Reshaping a nanobody against a Hymenobacter histidine kinase

An arginine sits on a helix of this target, just beyond a patch of valines and a pair of glutamines, offering hydrogen bonds to any loop that comes close. The target is a histidine kinase from an unclassified Hymenobacter, possibly just one domain of it, and the binder was a 122-residue nanobody. All structures and outcomes here were computed by a prediction model rather than measured, and real binding may differ.

Target sequence: MLNPFEFQQARVKQVVFKSRLRSVLYGVRDAEPDLCALPANPLHQWVEQHLRPSYPAAAELPQLDAVLRRQLARGQALLDQYRRGRIEEARAGLTALDADAAEIDGLLQSLEQQGAAA

Starting nanobody: QVQLQESGGGLVQAGGSLRLSCAASGNISGIVLTGWYRQAPGKEREFVASILRSGRTAYADSVKGRFTISRDNAKNTVYLQMNSLKPEDTAVYYCAVYRLSESRIFGTDVYWGQGTQVTVSS

This is the structural model for those sequences.
């Protein structure tokens, strides 16, 4: 079972992803080719390396897989808009990622609480 | 690049309360997580509580219900309110922050305070 510190570290990985995407859309950084690639995403890597082995039967895992894929697809669409010169549209689209992040956080919290419940 | 100043430690009787403060200065805009950790003599440093930039908190099971982490954004300060203190809470308490890395696309850098002693007498 994973402890609360490990779940908080997972949440940091999500924050880092969103912050990097924002930095690209605001011209602070260039996009790496892999920014929105699932295999390169640190939260996805953590899920496969640590979460799934510890919680192999949890109903939250398919849901987490789906929302991670949706988030990354959304992020890639924002990058594509930005590259086409649709700067304000791309920046406005960051708000939709807040909903994805909240859903991910809720799934992580649900798993964390299962480990703690008596 | 980030400087942390802890304060609020001291000696208290069991059942008492203390509030620890962690003031951050320097390059603080990229901080994504702030936490409290503790190390008792002869033991490994352990997680106590943390707060994300979003406000989500997490607690070690041993302190849940007794300790509360909070943040004052105007002062760039994170607090740990410690109630119902027990002798087993005796430790050096460290503040740490995780900041977005400037050099690594998906990384953070960790900065630690110098620690503040908390001693709970029976």
């Amino acid at each position: 079972m994973l402890n609360p510190f490990e779940f908080q570290q997972a949440r940091v990985k999500q924050v880092v992803f969103k912050s990097r995407l924002r930095s690209v859309l605001y011209g602070v950084r260039d996009a790496e080719p892999d920014l929105c690639a699932l295999p390169a995403n640190p939260l996805h890597q953590w899920v496969e390396q640590h979460l799934r082995p510890s919680y192999p039967a949890a109903a939250e895992l398919p849901q987490l897989d789906a929302v991670l894929r949706r988030q990354l697809a959304r992020g890639q669409a924002l990058l594509d808009q930005y590259r086409r010169g649709r700067i304000e549209e791309a920046r406005a689209g960051l708000t939709a990622l807040d909903a994805d992040a909240a859903e991910i956080d809720g799934l992580l919290q649900s798993l964390e609480q299962q480990g703690a419940a008596a | 690049q980030v400087q942390l100043q802890e304060s609020g430690g001291g000696l208290v009787q069991a059942g008492g309360s203390l509030r620890l403060s962690c003031a951050a200065s320097g390059n603080i805009s990229g901080i994504v997580l702030t936490g409290w950790y503790r190390q008792a003599p002869g033991k490994e440093r352990e997680f106590v509580a943390s707060i994300l930039r979003s406000g989500r908190t997490a607690y070690a099971d041993s302190v849940k219900g007794r300790f509360t982490i909070s943040r004052d954004n105007a002062k760039n300060t994170v607090y740990l309110q410690m109630n119902s203190l027990k002798p087993e809470d005796t430790a050096v308490y460290y503040c740490a922050v995780y900041r977005l890395s400037e050099s690594r696309i998906f990384g953070t850098d960790v900065y630690w305070g110098q620690g503040t002693q908390v001693t709970v007498s029976s």

Residues are numbered sequentially along each chain, not by an antibody scheme. The target's arginine, R20, began hydrogen-bonded to the backbone of the nanobody's CDR3 loop. Hydrophobic binder side chains covered target V12, V15 and V16, while polar ones met target Q8 and Q9. A script made each variant from the best design so far, called the parent.

The first variant combined Y98→M and S101→L in CDR3. Y98 had rested against target Q9 and hydrogen-bonded to it, and the backbone of S101 had bonded to target R20. Predicted affinity fell sharply. M98 only grazed target Q9 and V12, and L101 found no steady partner, although binder F106 gained contacts with target V16, F17 and R20. The loosened hold on Q9 and R20 probably outweighed that gain, but neither change can be blamed alone.

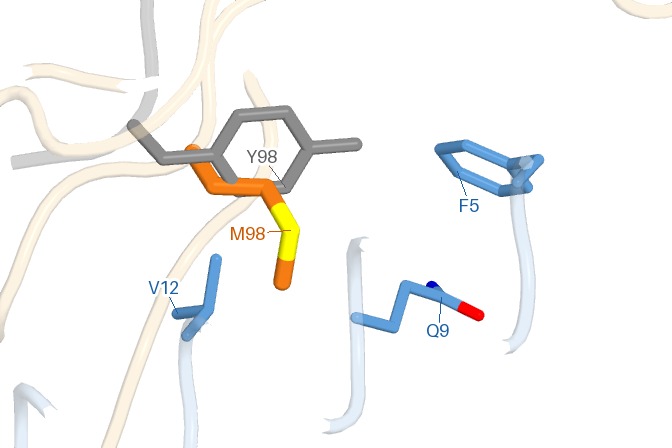
Y98→M beside target F5, Q9 and V12, with the old side chain gray, the new one orange and target residues blue. Dashes in these pictures mark polar contacts in a single prediction; the text goes by what most predictions agree on, which may be fewer bonds.

In CDR2, R53→I replaced an arginine that had hydrogen-bonded to target S19. The change was predicted to boost binding, and this variant became the parent. I53 lightly touched target V15, and binder L33 gained contact with target Q8. A compact hydrophobic side chain may suit the edge of the valine patch better than a long, charged one.

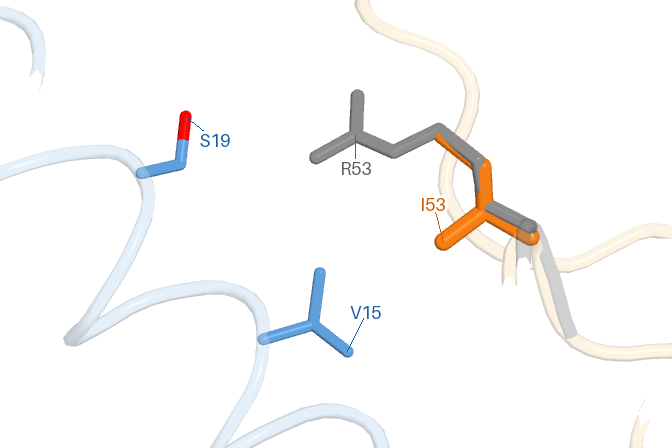
R53→I with target V15 and S19.

S50→I, also in CDR2, exchanged a serine that had hydrogen-bonded to target Q8. It was predicted to be strongly deleterious. The nanobody could no longer be placed reliably on the target, so there were no new contacts to interpret. Isoleucine lacks a hydroxyl and may simply be too bulky here.

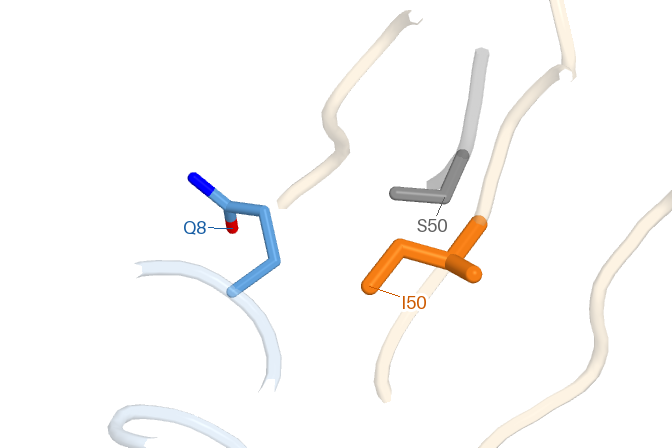
S50→I with target Q8.

L52→Y altered a CDR2 leucine that lay against target R11, V12 and V15. Predicted affinity dropped steeply, and the binding arrangement became uncertain. A plausible reading is that the larger, rigid ring did not fit the space leucine had filled.

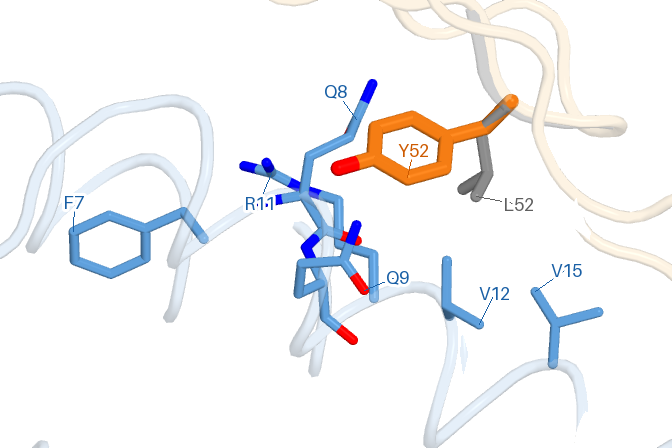
L52→Y laid onto the earlier design's pose, among target F7, Q8, Q9, R11, V12 and V15.

The next variant paired V32→L in CDR1 with R56→A in CDR2. V32 had touched target V15. R56 had lain along target R11 despite their like charges, formed a salt bridge with target D105, and hydrogen-bonded to target Q109 and, through its backbone, Q8. The pair was predicted to diminish binding greatly. L32 still reached V15, but A56 kept only the backbone bond. Losing the long side chain may have been costly, though the extra bulk at position 32 could also have contributed.

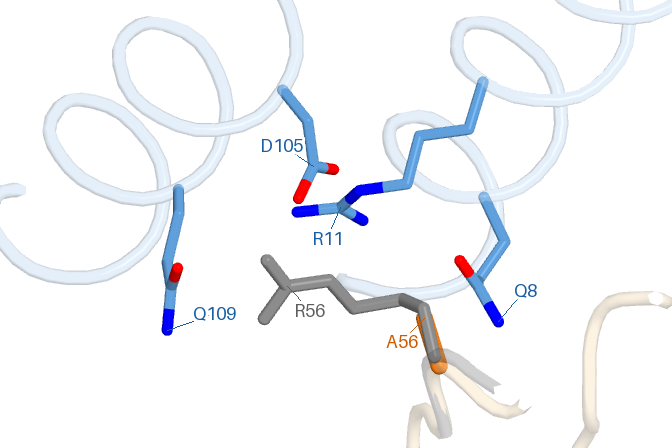
R56→A with target Q8, R11, D105 and Q109.

Y59→L changed a CDR2 tyrosine that only brushed target P4. It was predicted to be neutral, and the parent was kept. Leucine made the same glancing contact, suggesting that this position contributed little to the interface.

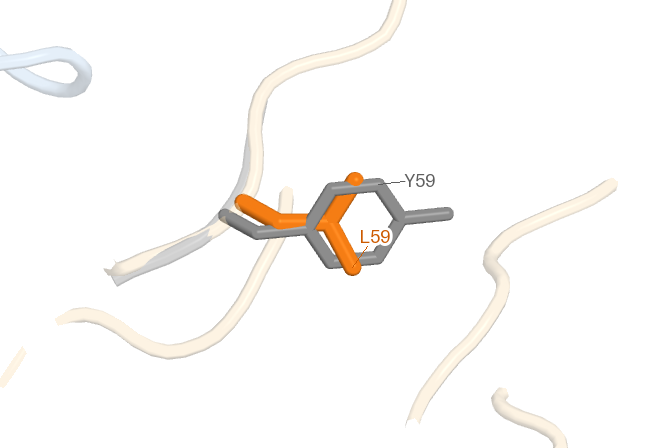
Y59→L, with no target residue near enough to be drawn.

Y98→Q and L100→P came together in CDR3. In the parent, Y98 leaned on target Q9, by now without a hydrogen bond, and L100 contacted target V16 and S19. Predicted affinity rose, and both changes were carried forward alongside R53→I. Q98 hydrogen-bonded to Q9, P100 stayed against V16, and binder A58 gained contact with target P4. Glutamine's amide is a natural partner for another glutamine, and proline may have steadied the loop, but their shares of the gain could not be separated.

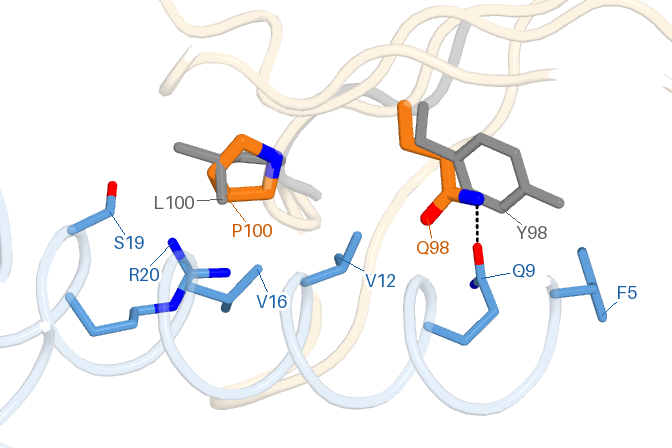
Y98→Q and L100→P with target F5, Q9, V12, V16, S19 and R20.

Y59→I returned to the tyrosine that skimmed target P4. Predicted affinity held about level, and the change was not kept. I59 was just as marginal a contact, again suggesting a tolerant position, although binder I53 lost the packing it had against target V15 in the parent.

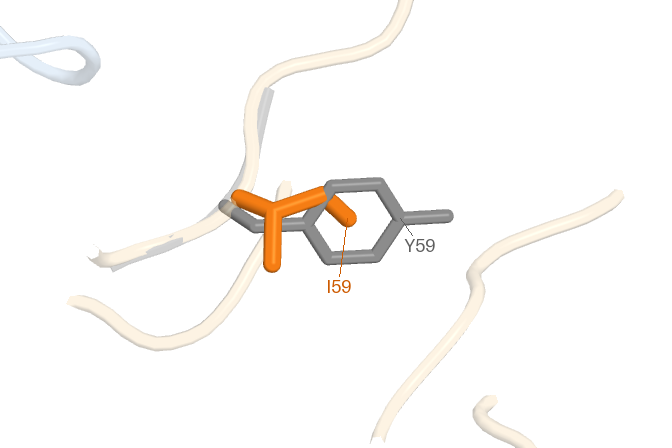
Y59→I, with no target residue close enough to show.

Another variant combined S50→L and S101→R, replacing the serines that bonded to target Q8 and, through the backbone, target R20. The combination was predicted to be highly deleterious, and it gave no trustworthy model of the complex. The resemblance to S50→I points to crowding or a lost hydrogen bond at Q8, though a new positive charge near R20 may also have hurt.

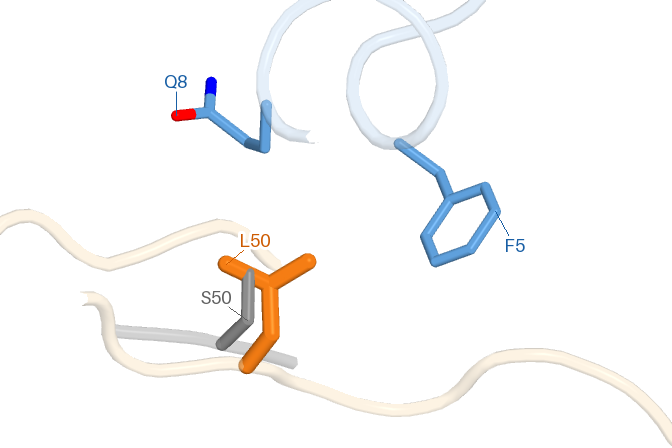
S50→L with target F5 and Q8.

I53→L and S101→D altered the isoleucine resting on target V15 and the serine whose backbone met target R20. Predicted affinity fell. D101 kept the backbone bond, but L53 had no stable contact, and binder L52 traded target V15 for Q8. Poorer coverage of V15 is a likely cause, although an effect of the aspartate cannot be excluded.

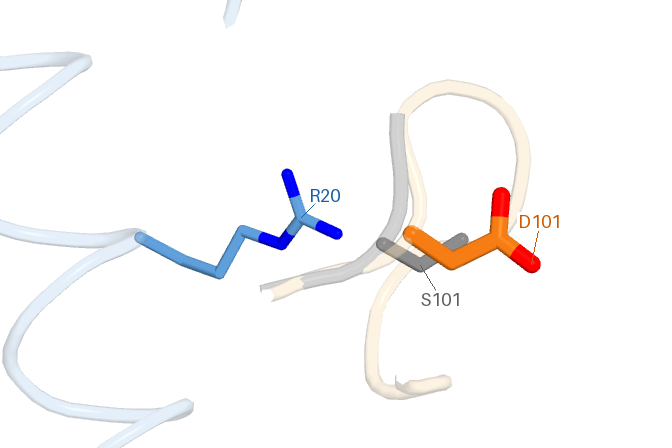
S101→D with target R20.

R56→I revisited the CDR2 arginine that engaged target Q8, R11, D105 and Q109. The change was predicted to be neutral, so the parent stayed. I56 retained the backbone bond to Q8 and the packing against R11, while giving up the salt bridge and the bond to Q109. Covering R11, which alanine had not done, may matter more than those polar links, or relief from charge repulsion may have offset their loss.

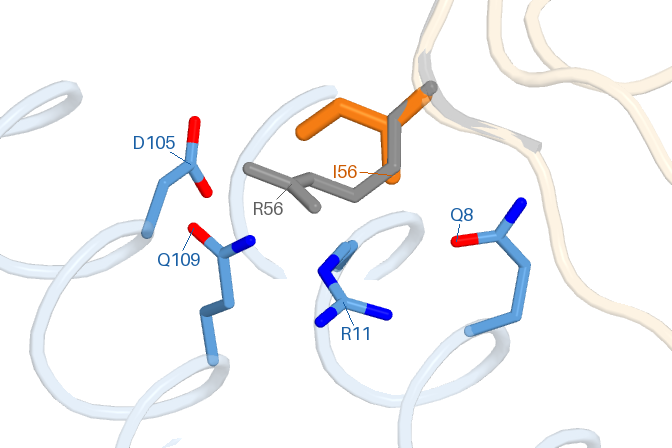
R56→I with target Q8, R11, D105 and Q109.

P100→I replaced the CDR3 proline that sat against target V16. Predicted binding hardly moved, and proline was retained. I100 made only faint contact with target V16, S19 and R20, and binder A58 lost its contact with target P4. Proline's rigidity therefore seemed dispensable.

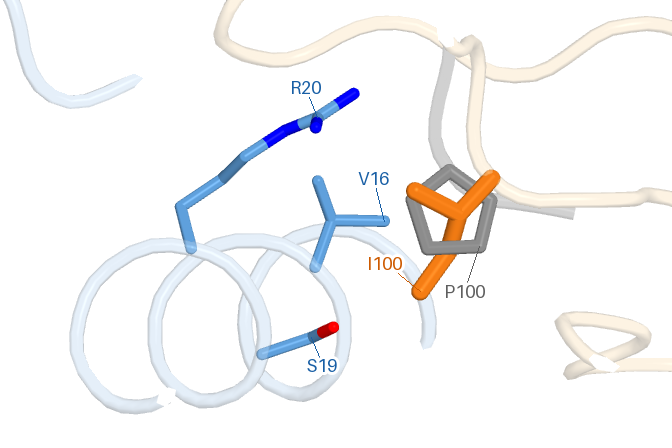
P100→I with target V16, S19 and R20.

In CDR1, L33→I swapped a leucine lying against target Q8 and V12 for its isomer. Predicted affinity was essentially unchanged, and the parent stood. I33 kept both partners, although binder A58 again slipped from target P4. Either branching pattern appeared to cover this surface adequately.

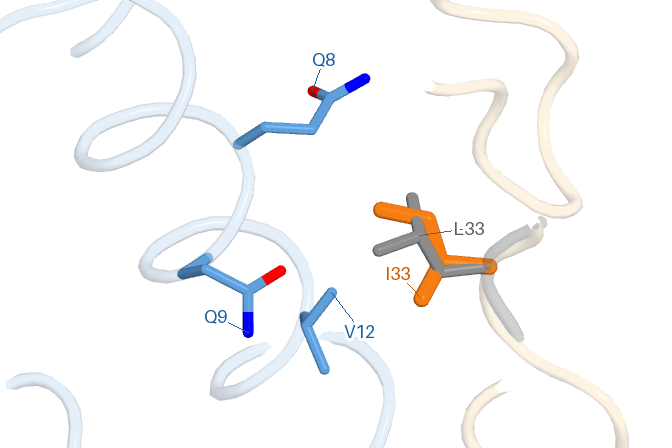
L33→I with target Q8, Q9 and V12.

R56→E and T57→N changed neighbors in CDR2. R56 had contacted target Q8, R11, D105 and Q109, whereas T57 only just reached Q8. Together they were predicted to diminish binding. E56 kept the backbone bond to Q8 but no longer lay against R11, and it brought a negative charge close to D105. N57 remained peripheral, while binder L33 and I53 lost their packing against target Q8 and V15, respectively. Repulsion and looser packing could explain the decline, though neither change was tested alone.

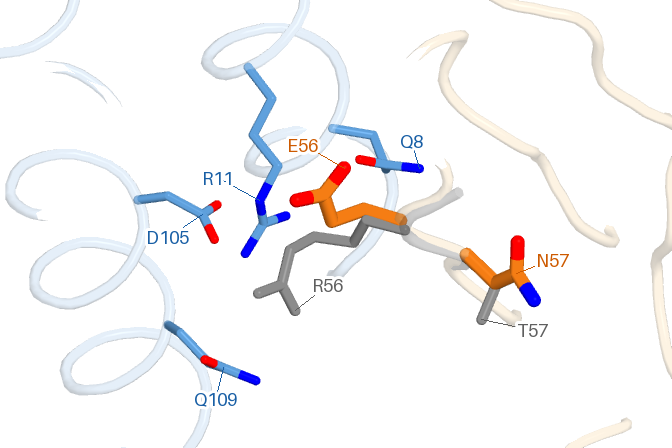
R56→E and T57→N with target Q8, R11, D105 and Q109.

In the binder's CDR3, I105→P replaced a residue that rested on target E32 and bonded through its backbone to target R20. It was predicted to be neutral and was not adopted. Proline preserved both interactions, probably because arginine donates its hydrogen bond to a backbone carbonyl, which proline also has.

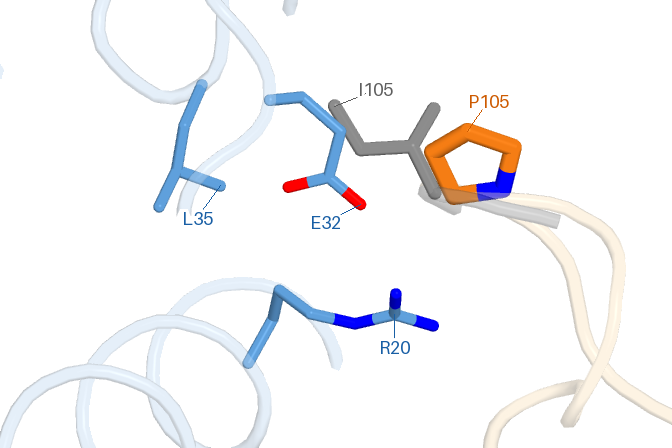
I105→P with target R20, E32 and L35.

I105→L changed the same isoleucine, with its links to target R20 and E32. Predicted affinity stayed about the same, leaving the parent in place. L105 kept both links and also reached target L35, while binder F106 gained contact with target F17. The contacts do not explain why this extra packing brought no benefit.

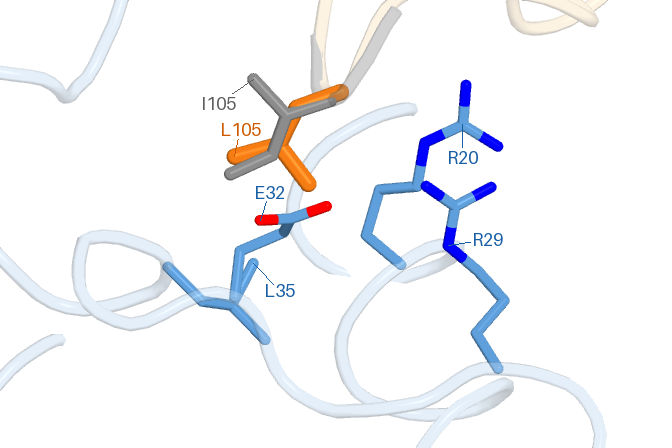
I105→L with target R20, R29, E32 and L35.

The best design overall carried R53→I, Y98→Q and L100→P. It was predicted to bind far better than the starting nanobody, and its interface was modelled with confidence.

Final nanobody: QVQLQESGGGLVQAGGSLRLSCAASGNISGIVLTGWYRQAPGKEREFVASILISGRTAYADSVKGRFTISRDNAKNTVYLQMNSLKPEDTAVYYCAVQRPSESRIFGTDVYWGQGTQVTVSS

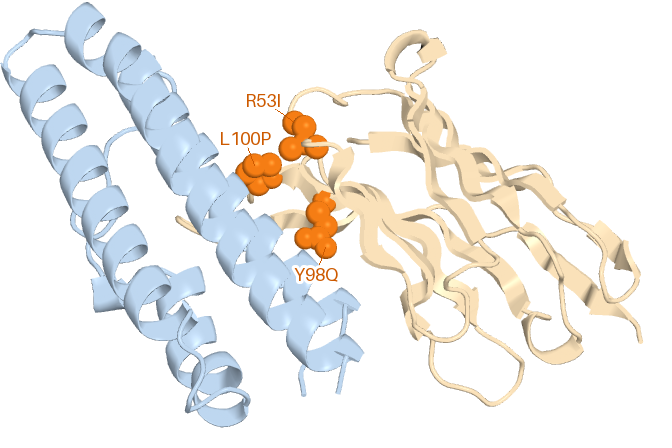
The final complex, with the target pale blue, the binder pale orange and the side chains that differ from the start as orange spheres.

The predictions favor a binder that covers the target's valine patch with modest hydrophobic side chains and meets its glutamines with polar ones. Binder V32, L33, L52, I53 and P100 covered target V12, V15 and V16, with isoleucine also acceptable at 33 and 100. A small serine at binder position 50 suited target Q8, and a glutamine at 98 suited target Q9. Binder position 56 did best with a side chain that lay against target R11, whether arginine or isoleucine. Target R20 was held by the backbone of binder S101, R104 and I105, with F106 resting nearby on target L35 and P42. Binder positions 59 and 105 tolerated the changes tried.

The predictions argue against bulky hydrophobic residues at binder position 50, tyrosine at 52 and arginine at 53. Leucine at 32 or 53, alanine or glutamate at 56, methionine at 98 and replacements for S101 also deserve caution, though each appeared only alongside another change.